A binder for this site on phosphoglycerate mutase from Cyanophyceae faces several kinds of chemistry at once. Arginines, histidines and glutamates crowd together beside a hydrophobic loop, while a nearby helix mixes leucines with basic residues. Covering the nonpolar surface risks burying charges of both signs.

Target sequence: MGQTVWIARHGIRLDFVNPAWLKTAERFYDSPLSVDGFKQAQALGRYLKGKEVVHIFCSPFLRTVQTAHCIAEILDLQVKVESGLSEFLFPLWLPPGAEEFSIEKLAVLFPRIDQKYTSFVRAKYPEITLQQIRERAGNTADNLVKHFSETILIVGHEASVVGAVQGLVNQVPSLNASKLCCLFKVVQSDLEWNLENHDYTPNPEGDSSHLPLTYYRNHLKRRLQTIWD

Starting nanobody: DVQLVESGGGLVQPGGSLRLSCAASGFTLSDYDMGWFRQAPGKEREFIGAISWFTDYTFYAISEKGRFTISRDNSKNTLYLQMNSLRPEDTAVYYCAKDNANPDSEDPAFAYWGQGTLVTVSS

Backbone model:
């Protein structure tokens, strides 16, 4: 019986729909989910109910932990925080240390975190190319399926979701993981991994933001200047 | 139409200096992250450094730190790479690249490239 791996991008980010949040946030590169992002995570949890998910893994970034935790509450599971699923550590957009996290501090906010889980792969700042993050995430996915044989859910970012699929499935055509809370299904059959045709994306026409990324990036610019000056 | 035209390459002796230019058209250079790459014969494209569109922060590959400086002149819509203390191993075609600011993506992706300018470091 082959393994199923579900791979999802986090829900809609607060900083994308309310860039004013960036003005006062201490960790402005670590946006939480928006209200609609939480609704997406809950819808994804309901969709995955009955799909026999046994383990949930996520990036240490707040938006991915929040997405995974919402799903875990519905599925009655724990969340394993995995450094190898971290965001693209690009130095023009993230400072050194953005990849660091305290499992103990996260567990105070997120009681379903499995504090005994230790990451297989450590994300190392900086990363310059998308290939670097994709290779890291692919190596992470490979480690996860070697150590966990049951159905799993991986919750990551745009590039780490693509990398996780590419690390499992040989010769993947181009993937589009640009939709928030998009979901991919990868299935092992006859020792080969295949990406199934899967078109579920919770509430794709929801309140997904109506500010252009240029507007968001201008607010981000003001905060990054406080780090680099 | 987005165009990037590199210039300023040529033959230079070891220890010399060279300033490369990248003239941008079809977009405002200061609205995008910009990068410099190079490709030596028979090798893969190598990252040199990048400049942030909004903070002027520059990041360099560790091996090039201190020898190369990225700058830009927004009034001329031109990106520069100042290269000092050149070595024969710096011989390559040098490319500037523009970030593809996809409004639905949070990842940088250098998607637009110039034709390149050849730098040859030889005695």
């Amino acid at each position: 019986m082959g393994q199923t791996v579900w791979i999802a991008r986090h829900g809609i980010r607060l900083d994308f729909v309310n860039p004013a949040w960036l003005k006062t946030a201490e960790r402005f590169y670590d946006s939480p989910l928006s209200v609609d992002g939480f609704k997406q995570a809950q819808a994804l949890g309901r969709y995955l109910k009955g799909k026999e998910v046994v383990h949930i893994f996520c990036s240490p970034f707040l938006r991915t932990v929040q997405t995974a935790h919402c799903i875990a509450e519905i599925l009655d599971l724990q969340v394993k925080v995995e450094s190898g699923l971290s965001e693209f550590l690009f130095p023009l957009w993230l400072p050194p240390g953005a990849e660091e996290f305290s499992i103990e501090k996260l567990a105070v906010l997120f009681p379903r975190i499995d504090q005994k889980y230790t990451s297989f792969v450590r994300a190392k700042y900086p990363e310059i190319t998308l290939q670097q993050i994709r290779e890291r995430a692919g190596n992470t996915a490979d480690n996860l399926v070697k150590h966990f044989s049951e159905t799993i859910l991986i919750v990551g970012h745009e590039a780490s979701v693509v990398g996780a699929v590419q690390g499992l499935v040989n010769q993947v055509p181009s993937l589009n993981a640009s939709k928030l809370c998009c979901l991919f299904k990868v299935v092992q059959s006859d020792l080969e991994w295949n990406l199934e045709n899967h078109d579920y994306t919770p509430n794709p026409e929801g309140d997904s933001s109506h500010l252009p990324l240029t507007y968001y990036r201008n607010h981000l610019k003001r905060r990054l200047q406080t780090i680099w000056d | 139409d987005v165009q990037l035209v590199e210039s300023g390459g040529g033959l230079v002796q070891p220890g010399g200096s060279l300033r490369l230019s990248c003239a941008a058209s079809g977009f405002t250079l200061s609205d995008y992250d910009m990068g410099w790459f190079r490709q030596a014969p028979g090798k893969e494209r190598e990252f040199i450094g990048a400049i942030s569109w909004f903070t002027d922060y520059t990041f360099y590959a560790i091996s090039e730190k201190g020898r190369f400086t990225i700058s830009r002149d927004n009034s001329k819509n031109t990106l520069y790479l100042q290269m000092n203390s050149l070595r024969p191993e710096d011989t390559a075609v040098y490319y500037c690249a523009k970030d593809n600011a996809n409004p639905d993506s949070e990842d940088p992706a250098f998607a637009y490239w110039g034709q390149g300018t050849l730098v040859t470091v030889s005695s």

Nothing here is measured in a lab: every structure is predicted, and each effect is judged from the computed interface. Numbering is sequential along each chain, with no antibody scheme. The starting design is the first template, and any variant that outranks the template replaces it.

The variant S52A+T55E+D104N is predicted to impair binding and is set aside. In the template, binder T55 rests on target Q225, S52 grazes target L92, and D104 lies at the edge of target E158, S178 and L213. The variant cannot be placed reliably, so its contacts offer no explanation.

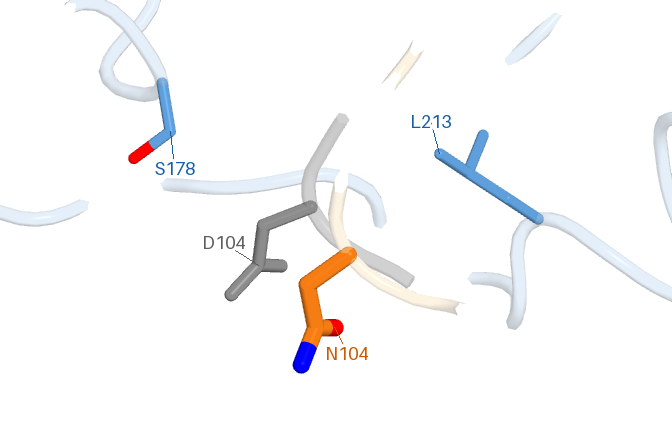
Binder D104N near target S178 and L213, with the old side chain gray, the new one orange and target residues blue. Throughout, dashed lines are the polar contacts of just the one model drawn; the text goes by what most predictions agree on, which may be fewer bonds.

F54Y+A101W+D107Y ranks far better and becomes the template. In CDR2, Y54 trades the phenylalanine's contact with target K221 for packing and a hydrogen bond with R222. In CDR3, W101 lies against target R217, which alanine hardly reaches. The old binder D107 sits close to target E87 and E158, whereas Y107 hydrogen-bonds to E87 and keeps contact with F88. Relief of charge repulsion is a plausible contributor, though no substitution is tested alone.

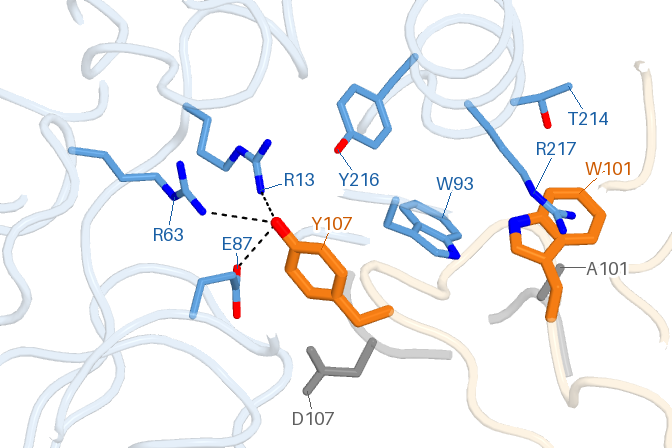
Binder D107Y and A101W, with target residues including R13, E87, W93 and R217.

Y54F+W101L is predicted to destabilize the complex severely. It removes the hydroxyl that bonds to target R222 and puts a smaller aliphatic group in place of the indole on target R217. Either loss could matter, but no dependable pose emerges to distinguish them.

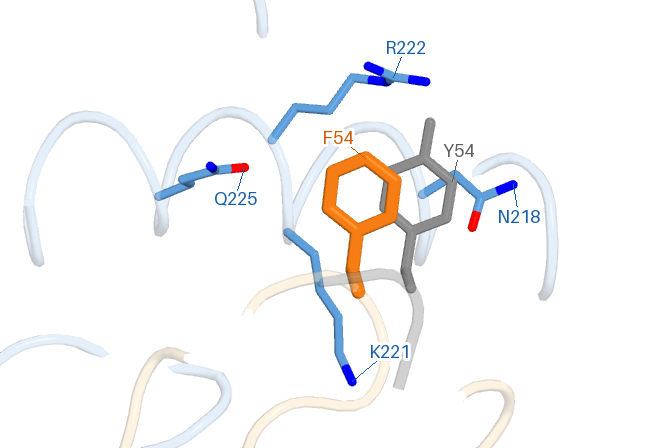
Binder Y54F beside target N218, K221, R222 and Q225.

With D31E+Y54W, the design ranks far worse. Binder D31, in CDR1, only brushes target R217 in the template, while Y54 bonds to target R222. Tryptophan is bulkier than tyrosine and lacks its hydroxyl, so it may fit poorly, but the variant's placement is too uncertain to show this.

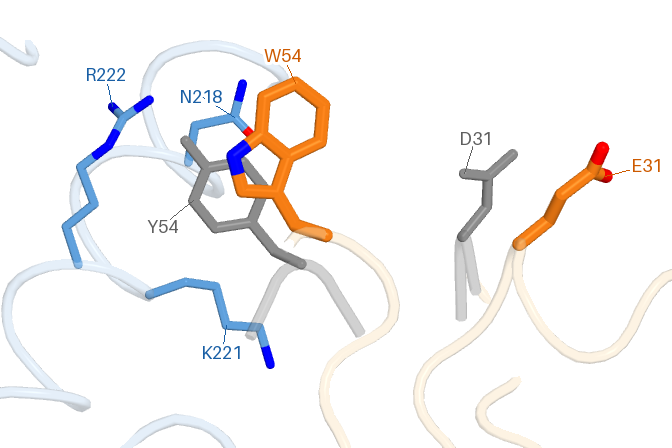
Binder Y54W and D31E, with target N218, K221 and R222.

Y54M+Y107F is predicted to be tolerated, ranking about level with the template, which stays. Binder M54 lies against target N218 and R222, and F107 against target F88, L130, E158 and A159. Both tyrosine hydrogen bonds disappear, which suggests that uncharged side chains can make up for them here through packing.

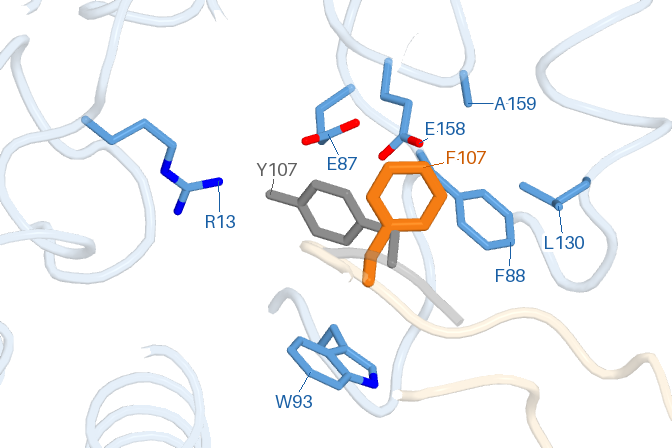
Binder Y107F among target E87, F88, L130, E158 and A159.

T55S+A109Y is predicted to improve binding, and both substitutions are carried forward. Binder S55 largely lets go of target Q225, while Y109 meets target L130 as alanine does. Elsewhere, binder W53 moves from target N218 to L220 and L224, and Y54 gains a hydrogen bond to the backbone of target L92. Target K221 loses its salt bridge to binder D33 and its hydrogen bond to S52. The gain may come from better seating of the CDR2 aromatics between the target's loop and helix.

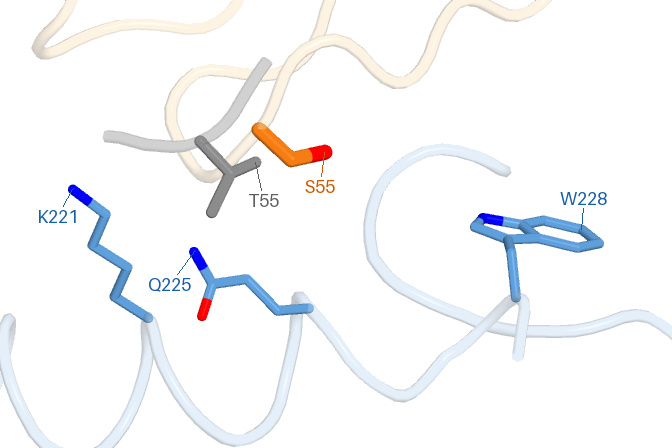
Binder T55S near target K221, Q225 and W228.

Y54R+Y109N is predicted to be highly damaging. The template's Y54 nestles among target L92, K221, L224 and Q225, but arginine keeps only the bond from its own backbone to Q225. Binder N109 leaves target L130 and finds no lasting partner. The pose shifts, with binder W53 returning to target N218 and D33 losing its hydrogen bond to target W93. These polar replacements probably suit the leucine surfaces poorly.

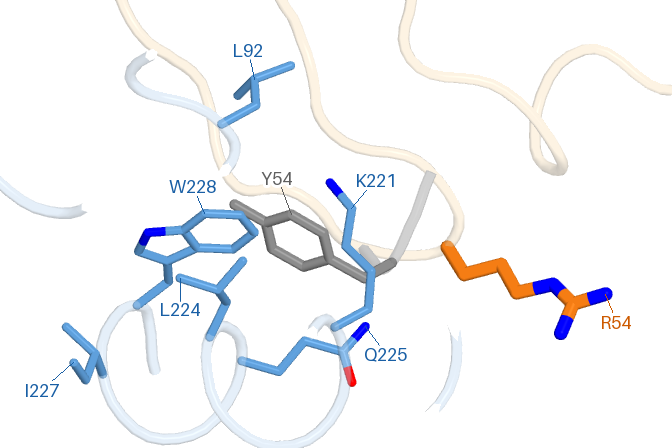
Binder Y54R among target L92, K221, L224, Q225 and W228.

Y57T+F59I+Y107W ranks worse than the template. Binder T57 retains the tyrosine's partners, target L92 and W228, while I59 keeps target P91 but exchanges P126 and I128 for F90 and L92. In this template, Y107 bonds to the backbone of target Y29 and lies against E87, W93 and L94. Tryptophan instead meets target F88, L130, E158 and A159. The tolerated F107 has those same partners, so that move alone does not explain the decline.

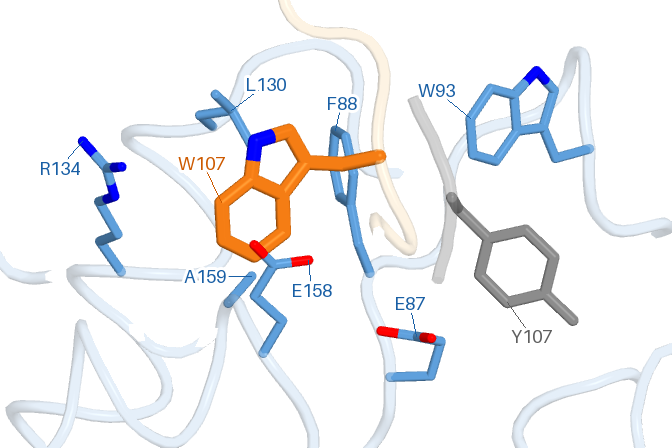
Binder Y107W with target E87, F88, W93, L130, E158 and A159.

For F59P+F110S, the prediction is a greatly destabilized complex. In the template, F59 covers target P91, P126 and I128, and F110 meets target F90. Both rings are removed from this nonpolar patch, and proline may also distort the binder's backbone. These remain inferences, since the variant has no trustworthy pose.

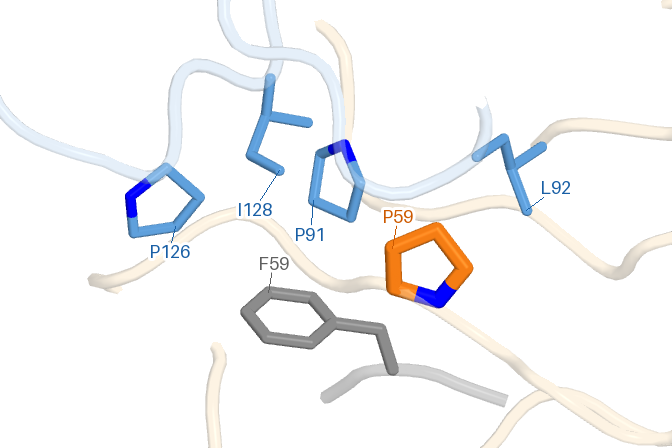
Binder F59P beside target P91, L92, P126 and I128.

S52A+D104G is predicted to be advantageous and gives the next template. Before and after, binder position 52 only skims target L92, and position 104 stays at the fringe of target R9, E158 and S178. Binder E106, however, gains packing against target R13. Glycine may let CDR3 settle more easily, although the contacts at the substituted positions do not explain the gain. S52A, also present in the first variant, is thus compatible with a better ranking.

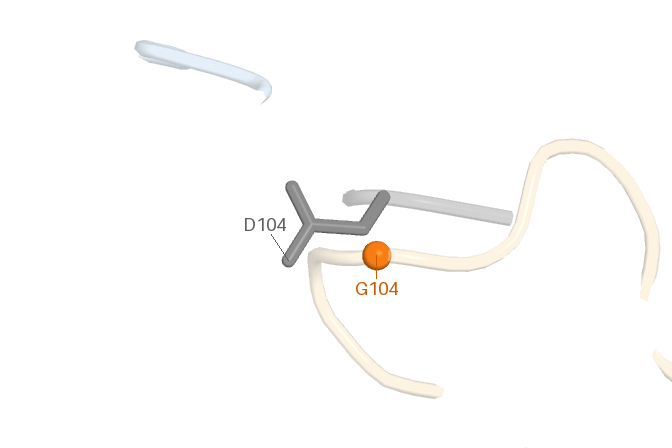
Binder D104G, with no target residue close enough to be drawn.

D33G+E106D is predicted to impair binding. Glycine gives up binder D33's hydrogen bond to target W93 and most of its contact with L92. The template's E106 forms salt bridges with target R9, R13 and R63 and a hydrogen bond with H10. Aspartate, one methylene shorter, keeps these bonds except the bridge to R63. Lost reach and a looser hold on the loop are both possible causes.

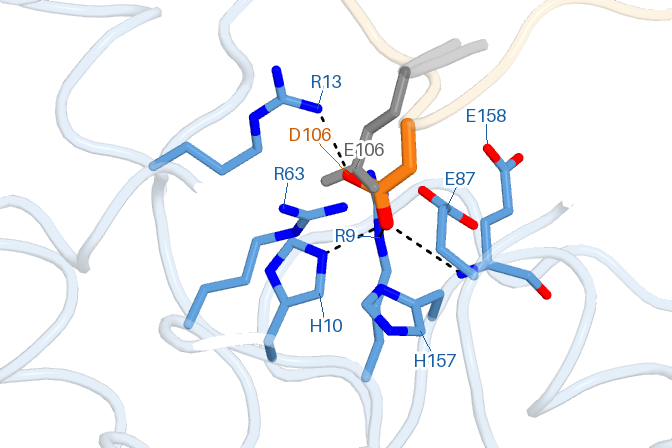
Binder E106D among target R9, H10, R13, R63, E87 and E158.

Y54F+F59L ranks far below the template. Binder F54 keeps the tyrosine's packing partners and adds target W228, but cannot bond to the backbone of L92. Binder L59 holds target P91 and loses P126. Packing also lapses between binder A50 and target L92, and between binder E106 and target R13. The hydroxyl may matter more now that it bonds to the loop, though F59L could share the cost.

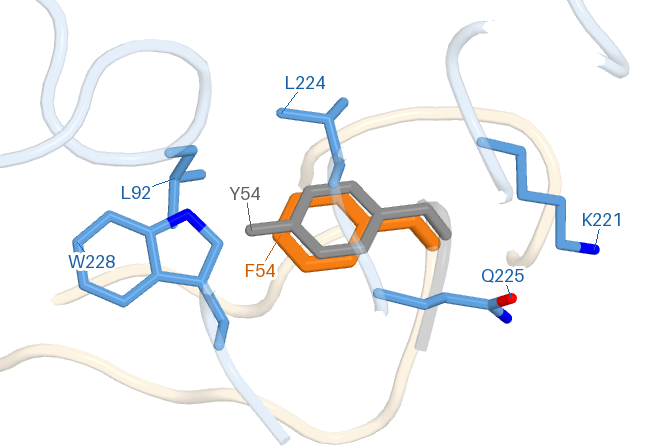
Binder Y54F with target L92, K221, L224, Q225 and W228.

Y54G+W101A+Y107D is predicted to destabilize the complex sharply. Binder G54 makes only a backbone hydrogen bond to target K221, and A101 abandons the tryptophan's contacts with target W93 and L220. D107 again brings a negative charge near target E87 and E158, while binder W53 loses target W93 and L224. Lost aromatic packing and renewed repulsion probably act together.

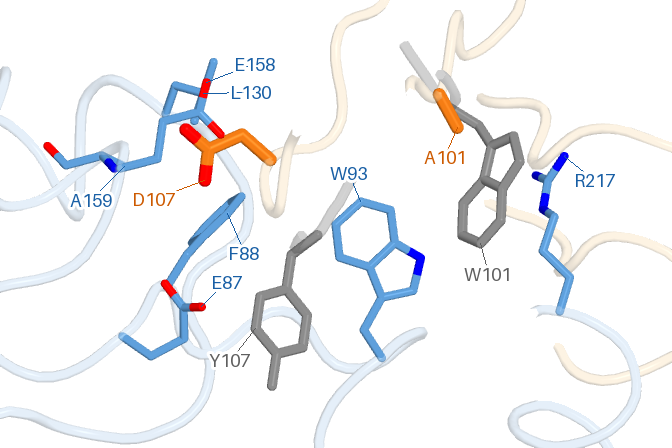
Binder Y107D and W101A, with target residues including E87, W93, E158 and R217.

With D33S+E106D, predicted binding is impaired. Binder S33 preserves contact with target L92 but not the hydrogen bond to W93, and D106 again falls short of target R63. Binder Y54 also loses its hold on target L92. Both variants carrying E106D change position 33 too, so the two effects cannot be separated.

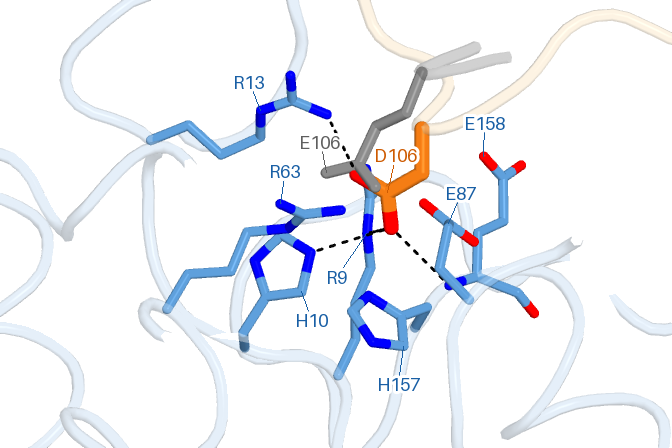
Binder E106D near target R9, H10, R13, R63, H157 and E158.

Y54F+W101Y+Y109A is predicted to be very damaging. Binder F54 stays on the target helix but loses L92, and Y101 moves from target W93 and L220 to L213 and R217. Binder A109 keeps target L130 but not F88. Binder A50 and W53 also release target L92 and W93, respectively. Together these changes suggest a retreat from the hydrophobic loop.

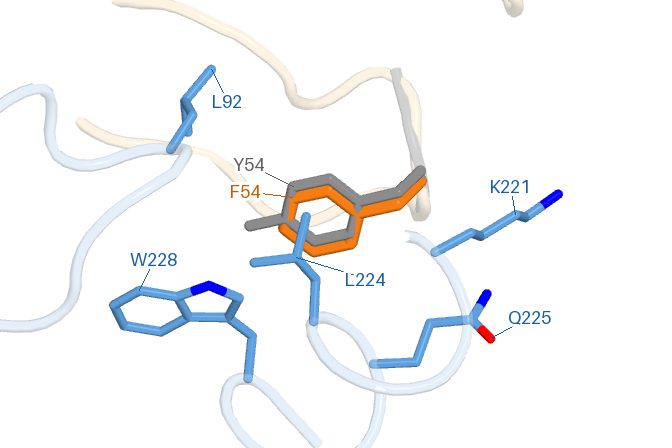
Binder Y54F alongside target L92, K221, L224, Q225 and W228.

The best design carries S52A+F54Y+T55S+A101W+D104G+D107Y+A109Y. It ranks far better than the start, and its interface is predicted with confidence.

Final sequence: DVQLVESGGGLVQPGGSLRLSCAASGFTLSDYDMGWFRQAPGKEREFIGAIAWYSDYTFYAISEKGRFTISRDNSKNTLYLQMNSLRPEDTAVYYCAKDNWNPGSEYPYFAYWGQGTLVTVSS

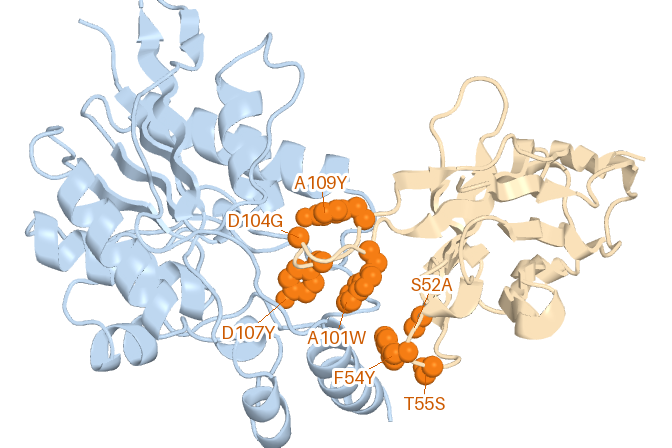
The whole final complex, with the target pale blue, the binder pale orange and side chains that differ from the start as orange spheres.

The predictions favor a binder that spans the target's loop and helix with aromatic side chains. Binder W53 and W101 link target W93 to the helix, Y57 joins target L92 to W228, and Y54 lies on the helix while bonding to the L92 backbone. Tyrosine is the best-supported choice at 54, although it is never changed alone and methionine is tolerated in an earlier arrangement. Binder F59, P108, Y109 and F110, with framework F37 and F47, cover the nonpolar surface around target F88, F90, P91, I128 and L130.

At the charged cluster, the predictions favor glutamate at binder 106, long enough to reach target R63 as well as R9 and R13. Next to it, 107 suits a neutral ring, with tyrosine retained and phenylalanine tolerated. Binder D33 supplies a hydrogen bond to target W93, and small residues suffice at 52, 55 and 104. Since every variant combines substitutions, the cautions are provisional: avoid an acid at binder 107, shorter side chains at 33 and 106, and smaller replacements for the rings at 54, 59, 101, 109 and 110.